Q: What is the target?

A: It is a bacterial DUF2188 domain-containing protein, possibly just one domain of it. The site combines short stretches of strand with adjoining loops, and the binder is an antibody Fv.

Q: The target sequence is: MAKSGRTVSQRDDGTWANQKDGGRRATSLHKSQKQAADAARQNLKIEGGGELKIKNEDGKIRQKDTIAPAKDPFPPNG

The starting heavy chain (HC) and light chain (LC) are: VH: QVQLQESGPGLVKPSETLSLTCTVSGGSITSSKYNWTWIRQSPGKGLEWIGHIRNTKRKNYNPSLKSRLTISIDTSKTQFSLKLSSVTAADTAIYYCVRDNILTGFDIWGQGTMVTVSS VL: DIQMTQSPSSLSASVGDRVTITCQASQDVSNFLNWYQQKPGKAPKLLIYDINKLHTGVPSRFSGSGSGTDFTFTISSLQPEDIATYFCQHSYETPPAFGGGTKVEIK

Predicted starting complex, target first:
């Protein structure tokens, strides 16, 4: 399952959401950006890797990370 | 020590606007750590969150009050305020201003001010 | 909106007793669950945040546990100064909400 993506963004109450791209609701909510990003990275590793976008409090993307999948002796292409 | 103190009229006539100010002393209100919050308490409804404002002036309001509610912040005076229009007897309550620490909770409360809506 | 159902609404216990209060959320609130103490004529005071973390200065006889939708607050040995009403509260989404309260009395 390649091409997983997740976005971390701040909600209007100051909490941070980890949301799968294209999803309707957050996978998890967190009290800090770091906590949300850490959760998103763990989700992406389990999901086969993908892109993490982190938005700052004004909604603009401040950071994009490529997350490798969790260690797998039989990668999809390799 | 950060302290919060409510001020404003304790008696408001029906259909008029309830207006309260919270003065924050011993600290600033410019930090992104906090939501500056109004909560009220009445025998009929218990503790009810009214709304909050952030240092960025972004606001969230209880949907039940949203159409009548304005919360504002004045960082130069270290104050935030509440206006609730078209009041009725159902708005009679003790009103608290509260610091909401996003990492923990409602960690500092004012002493509360009783507001009575007289018929 | 998420409703918080707290039980019992009141209880009476002797000094030294273990007191347990429960709180149920109408949907999962993750760890966004706090407990407050309110003494007569005073504002509420934060006791516990994130389900089980004691706020600064709170005695260790107070504790919290639970997960998701079901939460418990415990006073391990009730003291006379613990006479108060206790509230659970979630902040998972807007509007945050309080339980109806549990009045604790000494008997």
């Amino acid at each position: 399952m390649a091409k997983s993506g997740r976005t971390v963004s701040q909600r209007d109450d100051g909490t941070w959401a980890n949301q799968k791209d294209g999803g309707r609701r957050a996978t998890s909510l967190h009290k800090s950006q770091k906590q949300a990003a850490d959760a998103a990275r763990q989700n992406l590793k389990i999901e086969g890797g993908g892109e993490l976008k982190i938005k700052n409090e004004d909604g603009k993307i401040r950071q994009k990370d490529t997350i490798a999948p969790a260690k797998d002796p039989f990668p999809p292409n390799g | 020590q950060v302290q919060l103190q409510e001020s404003g009229p304790g008696l408001v006539k029906p259909s008029e606007t309830l207006s309260l100010t919270c003065t924050v002393s011993g600290g600033s209100i410019t930090s992104s750590k906090y939501n500056w919050t109004w909560i009220r308490q009445s025998p009929g409804k218990g503790l009810e969150w009214i709304g909050h404002i952030r240092n960025t002036k972004r606001k969230n309001y209880n949907p039940s009050l949203k159409s009548r509610l304005t919360i504002s912040i004045d960082t130069s005076k270290t104050q935030f305020s509440l206006k609730l229009s078209s009041v009725t007897a159902a708005d009679t309550a003790i009103y608290y201003c509260v610091r909401d620490n996003i990492l923990t909770g409602f960690d500092i409360w004012g002493q509360g001010t009783m507001v009575t809506v007289s018929s | 909106d998420i409703q918080m159902t707290q039980s019992p609404s009141s209880l009476s216990a002797s000094v030294g007793d273990r007191v347990t209060i429960t709180c149920q959320a109408s949907q999962d609130v993750s760890n966004f669950l706090n407990w407050y103490q309110q003494k007569p004529g005073k504002a509420p005071k934060l006791l516990i945040y994130d389900i089980n973390k004691l706020h600064t200065g709170v005695p260790s006889r107070f504790s919290g546990s639970g997960s998701g939708t079901d939460f418990t607050f415990t006073i391990s040995s009730l003291q006379p100064e613990d006479i108060a009403t206790y509230f659970c509260q979630h902040s998972y989404e807007t509007p945050p909400a309080f339980g109806g309260g549990t009045k604790v009395e000494i008997k």

With each chain numbered sequentially, how do they meet the target, and what kind of evidence is there?

A: Every structure and binding outcome here is a computer prediction, not a measurement. The HC loops gather around target D12, D13 and G14 and reach K31. The LC loops meet target R11 and the stretch from L29 to K31.

Q: The first variant has HC R to K at position 58, HC D to G at position 100 and LC E to D at position 93. Is that harmful or helpful?

A: Helpful, the prediction says, and all three edits are carried forward. In CDR-H2, K58 keeps the arginine's salt bridge to target D12 and also nestles against it. In CDR-L3, E93 only grazes target R11, whereas the shorter D93 forms a salt bridge, although LC Y92 loses its backbone hydrogen bond to R11. HC position 100 has no lasting contact either way. Better-placed charges may explain the gain, but no edit is isolated.

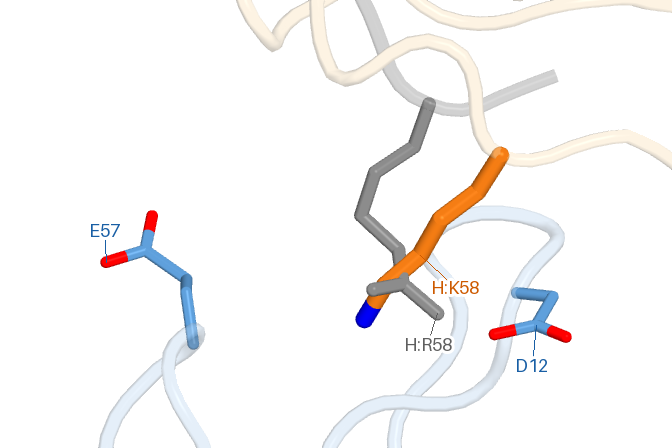
HC R to K at position 58 is shown with target D12 and E57, with the old side chain gray, the new one orange and target residues blue. Throughout, dashed lines are the polar contacts of just the one model drawn; some don't hold up in repeat predictions, and the text doesn't count them.

Q: Classify the predicted effect on affinity of HC N to Q at position 35, T to R at position 56 and L to P at position 103, with LC T to S at position 94: enhancing, neutral or detrimental?

A: Enhancing, so this becomes the best design so far. HC Q35 retains the hydrogen bond to the target D13 backbone, and HC P103 retains a backbone hydrogen bond to target K31. HC position 56 makes no stable contact before or after, and LC S94 loses the threonine's faint touch on target R11 and D13.

The new contacts lie elsewhere. HC R54 bonds to the target D12 backbone and rests against G14, while LC Y92 bonds to the target L29 backbone. The edits may together help the loops settle.

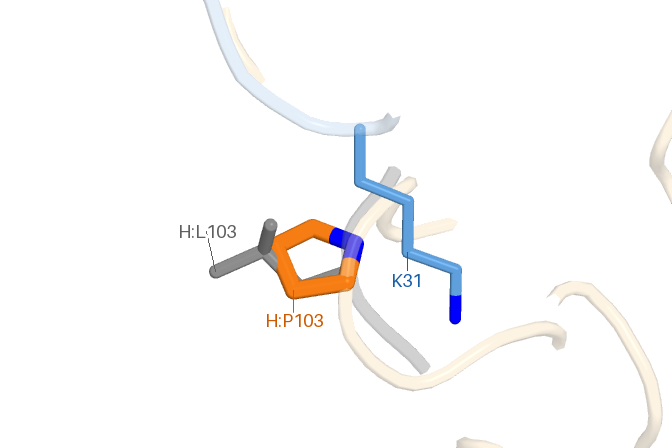
HC L to P at position 103 is shown with target K31.

Q: Take HC I to L at position 102, with LC F to K at position 32, Y to E at position 92 and D to R at position 93. Is this a stronger binder than the best design so far?

A: No, it is predicted to be far weaker, with no reliable placement on the target. Beforehand, HC I102 sits against target G14 and K31, LC F32 covers target T15, L29, H30 and K31, and LC Y92 lies on L29. Both rings give way to charged groups, and the acid paired with target R11 turns positive. Any of these edits could contribute.

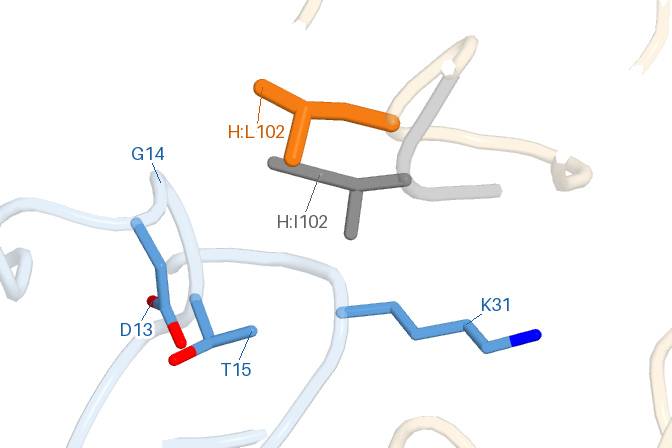
HC I to L at position 102 is overlaid on the earlier pose, with target D13, G14, T15 and K31.

Q: Is it harmful or helpful to make LC N to Y at position 31, F to L at position 32, Y to P at position 92 and D to L at position 93?

A: Very harmful, apparently, and the model cannot settle on a complex. LC N31 only brushes target K31, but the other edits remove both rings around target L29 and the charge that pairs with target R11. Nonpolar character alone seems insufficient here, though the four effects cannot be separated.

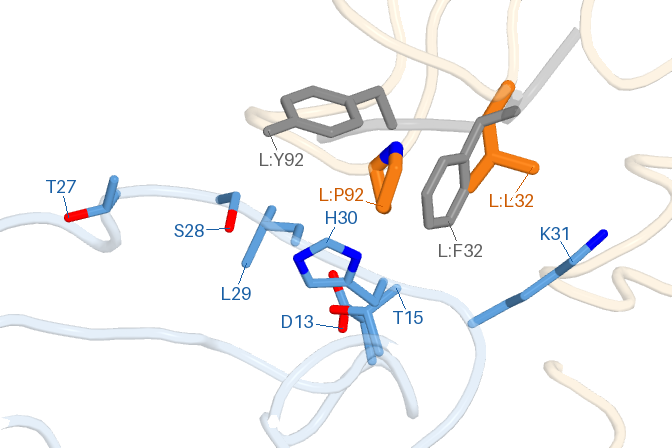
LC F to L at position 32 and Y to P at position 92 are shown with target residues including T15, L29, H30 and K31.

Q: How would you classify HC N to E at position 60 and P to A at position 103, with LC F to Y at position 32 and Y to R at position 92?

A: Strongly detrimental to predicted affinity. LC Y32 bonds to the target L29 backbone, but of the phenylalanine's broad patch it covers only L29. LC R92 leaves L29, bonds to target R11 and A26, and sits close to the like charges of R11 and R25. LC D28 and D93 also engage target R25.

HC E60 goes from grazing target D12 to leaning on it, HC K58 loses its packing there, and HC A103 keeps the backbone bond to target K31 while pressing closer. The new bonds apparently cannot offset lost ring contact and crowded like charges.

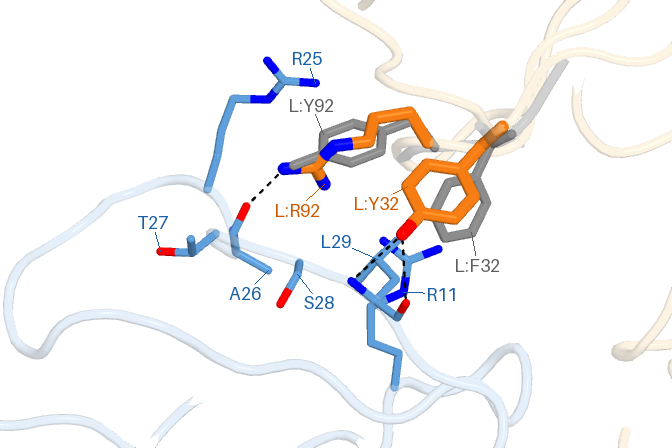
LC Y to R at position 92 and F to Y at position 32 are shown with target R11, R25, A26 and L29, the old binder overlaid on the new pose.

Q: Does LC N to K at position 31, D to E at position 50 and D to E at position 93 give a stronger binder?

A: No, a much weaker one is expected, and its position on the target is uncertain. LC D50 and D93 form salt bridges with target K31 and R11, respectively. Glutamate preserves their charge but adds a carbon, so reach may matter. The new LC lysine, replacing a residue that skims target K31, could also repel it.

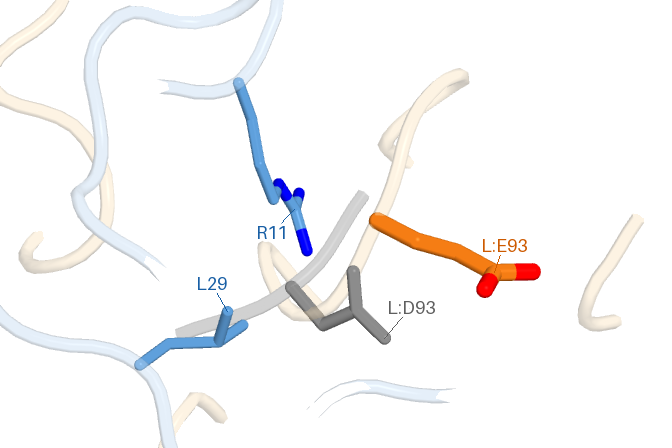
LC D to E at position 93 is shown with target R11 and L29.

Q: Is LC F to R at position 32, on its own, harmful or helpful?

A: Severely harmful in the prediction, with no trustworthy bound arrangement. This CDR-L1 ring spans target T15, L29, H30 and K31. Arginine probably covers that surface poorly, and it brings positive charge near target K31.

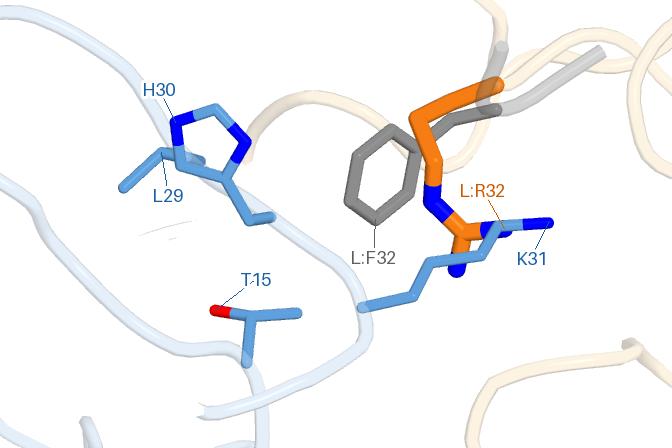
LC F to R at position 32 is overlaid on the earlier pose, with target T15, L29, H30 and K31.

Q: Classify HC I to G at position 102: enhancing, neutral or detrimental?

A: Highly detrimental, as modelled, and the binding mode is left unresolved. The CDR-H3 isoleucine fits against target G14 and K31. Since G14 has no side chain, the binder presumably has to supply the bulk there. Glycine supplies none and may also loosen the loop.

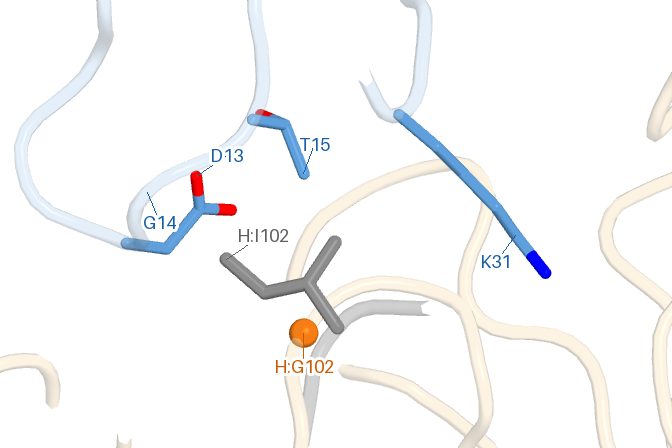
HC I to G at position 102 is overlaid on the earlier pose, with target D13, G14, T15 and K31.

Q: Is the variant with HC Q to N at position 35, N to K at position 60 and I to V at position 102, plus LC S to D at position 91, a stronger binder?

A: No, it is predicted to be weaker. HC N35 keeps the bond to the target D13 backbone and adds packing, HC K60 moves from a light touch to resting on target D12, and HC V102 meets target T15 as well as G14 and K31. LC D91 grazes T15, where serine has no regular contact, and LC D50 draws against target K31. However, HC R54 loses its bond to the target D12 backbone. That may matter, but the contacts give no clear explanation.

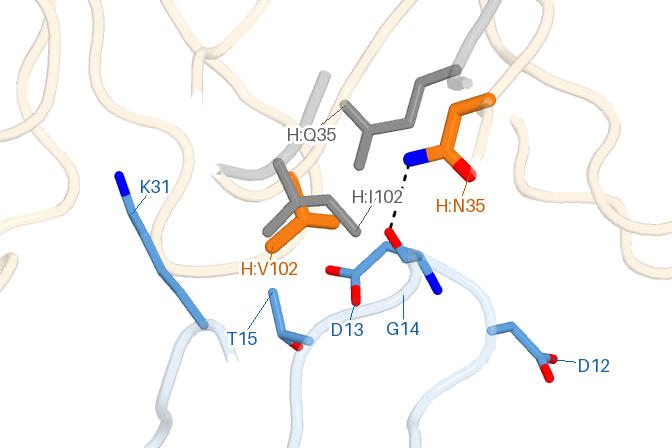
HC I to V at position 102 and Q to N at position 35 are shown with target D12 through T15 and K31.

Q: Does LC Y to N at position 92 harm or help?

A: It harms predicted binding greatly. Tyrosine lies against target L29 and bonds to its backbone, while asparagine hardly reaches it. A small polar group seems a poor partner for the leucine.

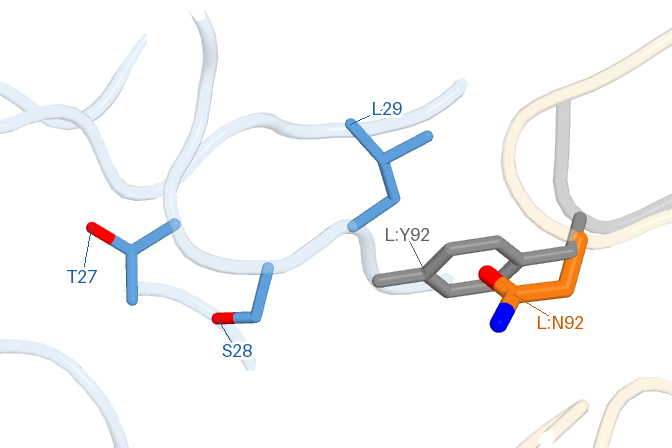
LC Y to N at position 92 is shown with target T27, S28 and L29.

Q: How does HC Q to Y at position 35 classify?

A: As sharply detrimental to computed affinity, with no dependable docking. At this CDR-H1 position, both glutamine and asparagine can bond to the target D13 backbone. A rigid ring is probably too bulky to do the same job.

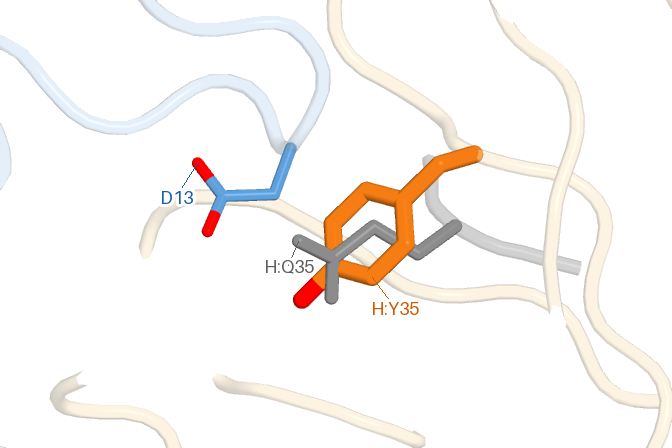
HC Q to Y at position 35 is shown with target D13.

Q: With LC L to F at position 33 and P to D at position 95, is the binder stronger?

A: Yes, stronger by prediction, and both edits stay. Neither position holds a contact with the target before or after. However, neighboring LC S94 now hydrogen bonds to target R11 and D13, reaching D13 through its backbone too, while LC Y92 gives up its bond to the target L29 backbone. Replacing the proline may let CDR-L3 adjust, though the edit at position 33 could equally contribute.

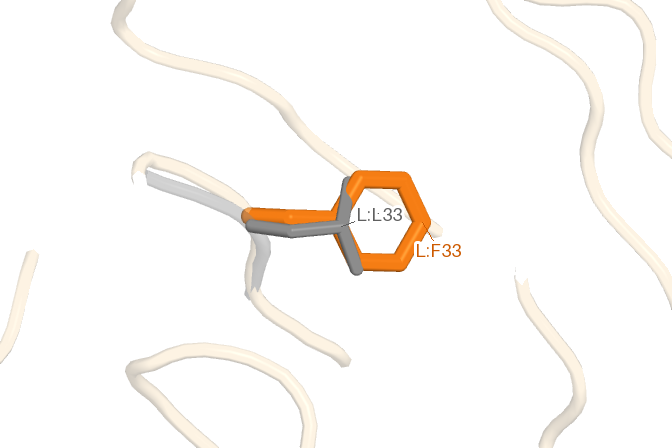
LC L to F at position 33 is shown, with no target residue near enough to draw.

Q: Are HC S to K at position 32 and R to Y at position 54, with LC N to W at position 31 and D to Q at position 50, harmful or helpful?

A: Very harmful, it appears, and no convincing complex emerges. In the best design so far, HC S32 bonds to target E57, and HC R54 bonds to the backbone of target R11 and D12 while lying over D13 and G14. Tyrosine is unlikely to reproduce that network. LC Q50 lacks the charge for the salt bridge to target K31, and LC W31 adds bulk where asparagine only skims it. The loss may well be shared.

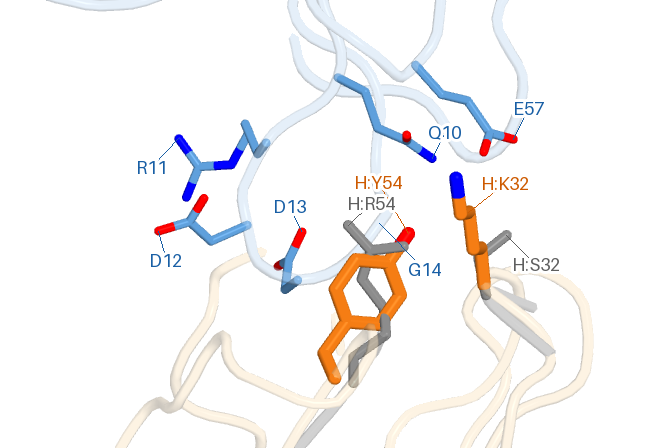
HC R to Y at position 54 and S to K at position 32 are overlaid on the earlier pose, with target Q10 through G14 and E57.

Q: Is LC Y to I at position 92 enhancing, neutral or detrimental?

A: Detrimental to expected affinity. Like tyrosine, isoleucine rests against target L29, but adjacent LC D93 loses its own contact with that residue. Given the larger loss with asparagine in an earlier design, nonpolar bulk seems useful here, and a broad ring more so.

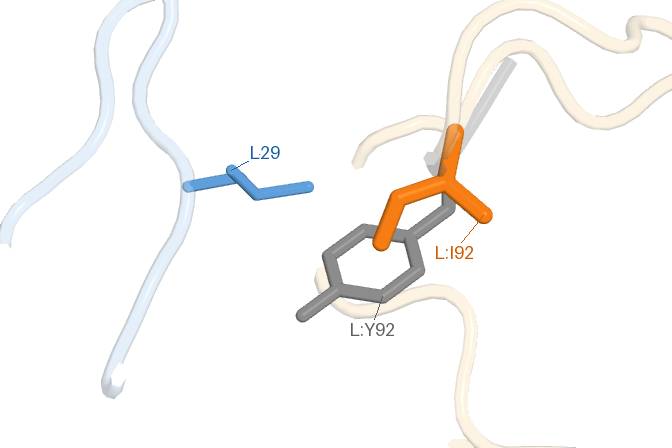
LC Y to I at position 92 is shown with target L29.

Q: Does LC P to A at position 96 make a stronger binder?

A: Yes, the model rates it stronger, and the edit is kept. Neither residue makes a sustained contact with the target, so the contacts do not explain the gain. Alanine may give the CDR-L3 backbone useful freedom.

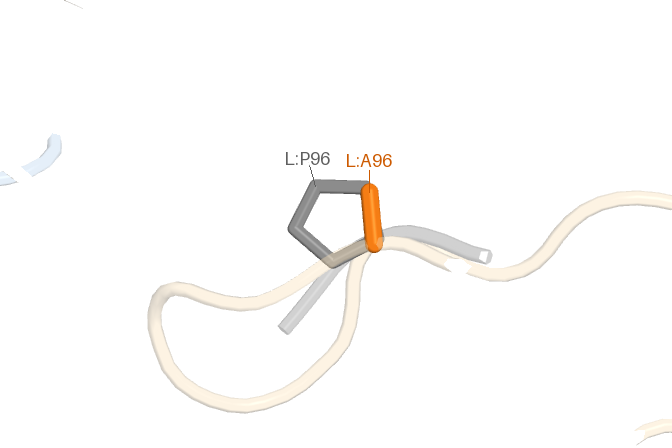
LC P to A at position 96 is shown, with no target residue near enough to draw.

Q: Are LC D to W at position 50 and D to N at position 93 harmful or helpful?

A: Extremely harmful, by the prediction, which cannot place this variant with any certainty. The edits remove the acids that pair with target K31 and R11. Asparagine keeps aspartate's approximate shape without its charge, while tryptophan changes both, so their separate costs are unknown.

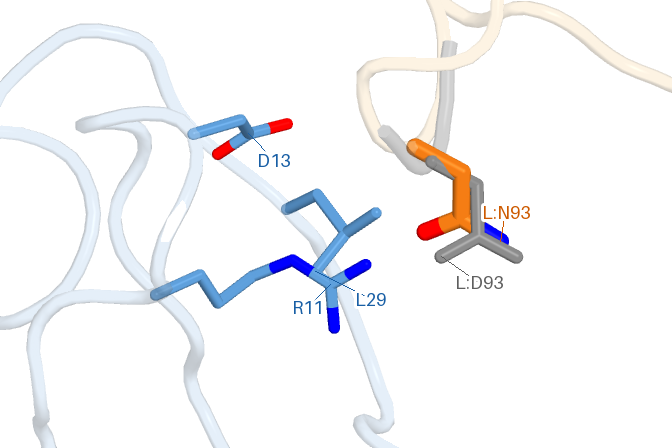
LC D to N at position 93 is overlaid on the earlier pose, with target R11, D13 and L29.

Q: Which design is best overall?

A: The variant that adds LC P to A at position 96. It also carries HC Q35, R56, K58, G100 and P103, and LC F33, D93, S94 and D95. It is predicted to bind far better than the start, with a confidently modelled interface.

Its sequences are: VH: QVQLQESGPGLVKPSETLSLTCTVSGGSITSSKYQWTWIRQSPGKGLEWIGHIRNRKKKNYNPSLKSRLTISIDTSKTQFSLKLSSVTAADTAIYYCVRGNIPTGFDIWGQGTMVTVSS VL: DIQMTQSPSSLSASVGDRVTITCQASQDVSNFFNWYQQKPGKAPKLLIYDINKLHTGVPSRFSGSGSGTDFTFTISSLQPEDIATYFCQHSYDSDAAFGGGTKVEIK

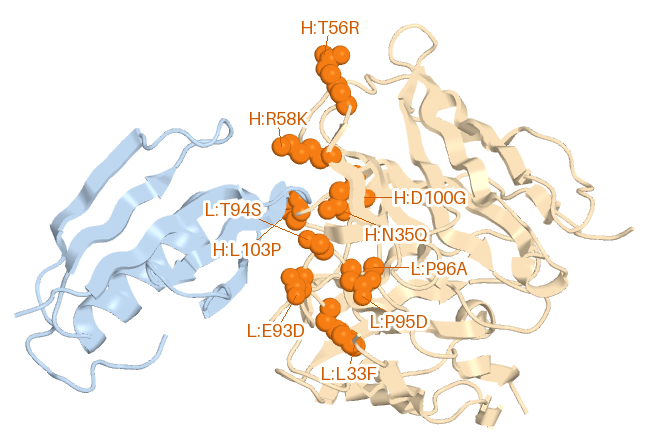
The whole final complex is shown with the target pale blue, the binder pale orange and side chains that differ from the start as orange spheres.

Q: What does this target want from a binder?

A: The predictions favor aromatic rings at LC F32 and Y92 around target L29, and nonpolar bulk at HC I102 against target G14 and K31. They also favor an amide at HC position 35 for the target D13 backbone. Single edits support each of these.

Combined edits point to short acids at LC D50 and D93 for target K31 and R11, and to HC R54 and K58 around target D12. HC H52 and LC S94 flank target D13, and the HC P103 backbone holds target K31. In this setting, the predictions also prefer CDR-L3 without its two prolines.

They argue against positive charge near target R11 or K31, stripping the LC acids or rings, emptying HC position 102 and putting a bulky ring at HC position 35.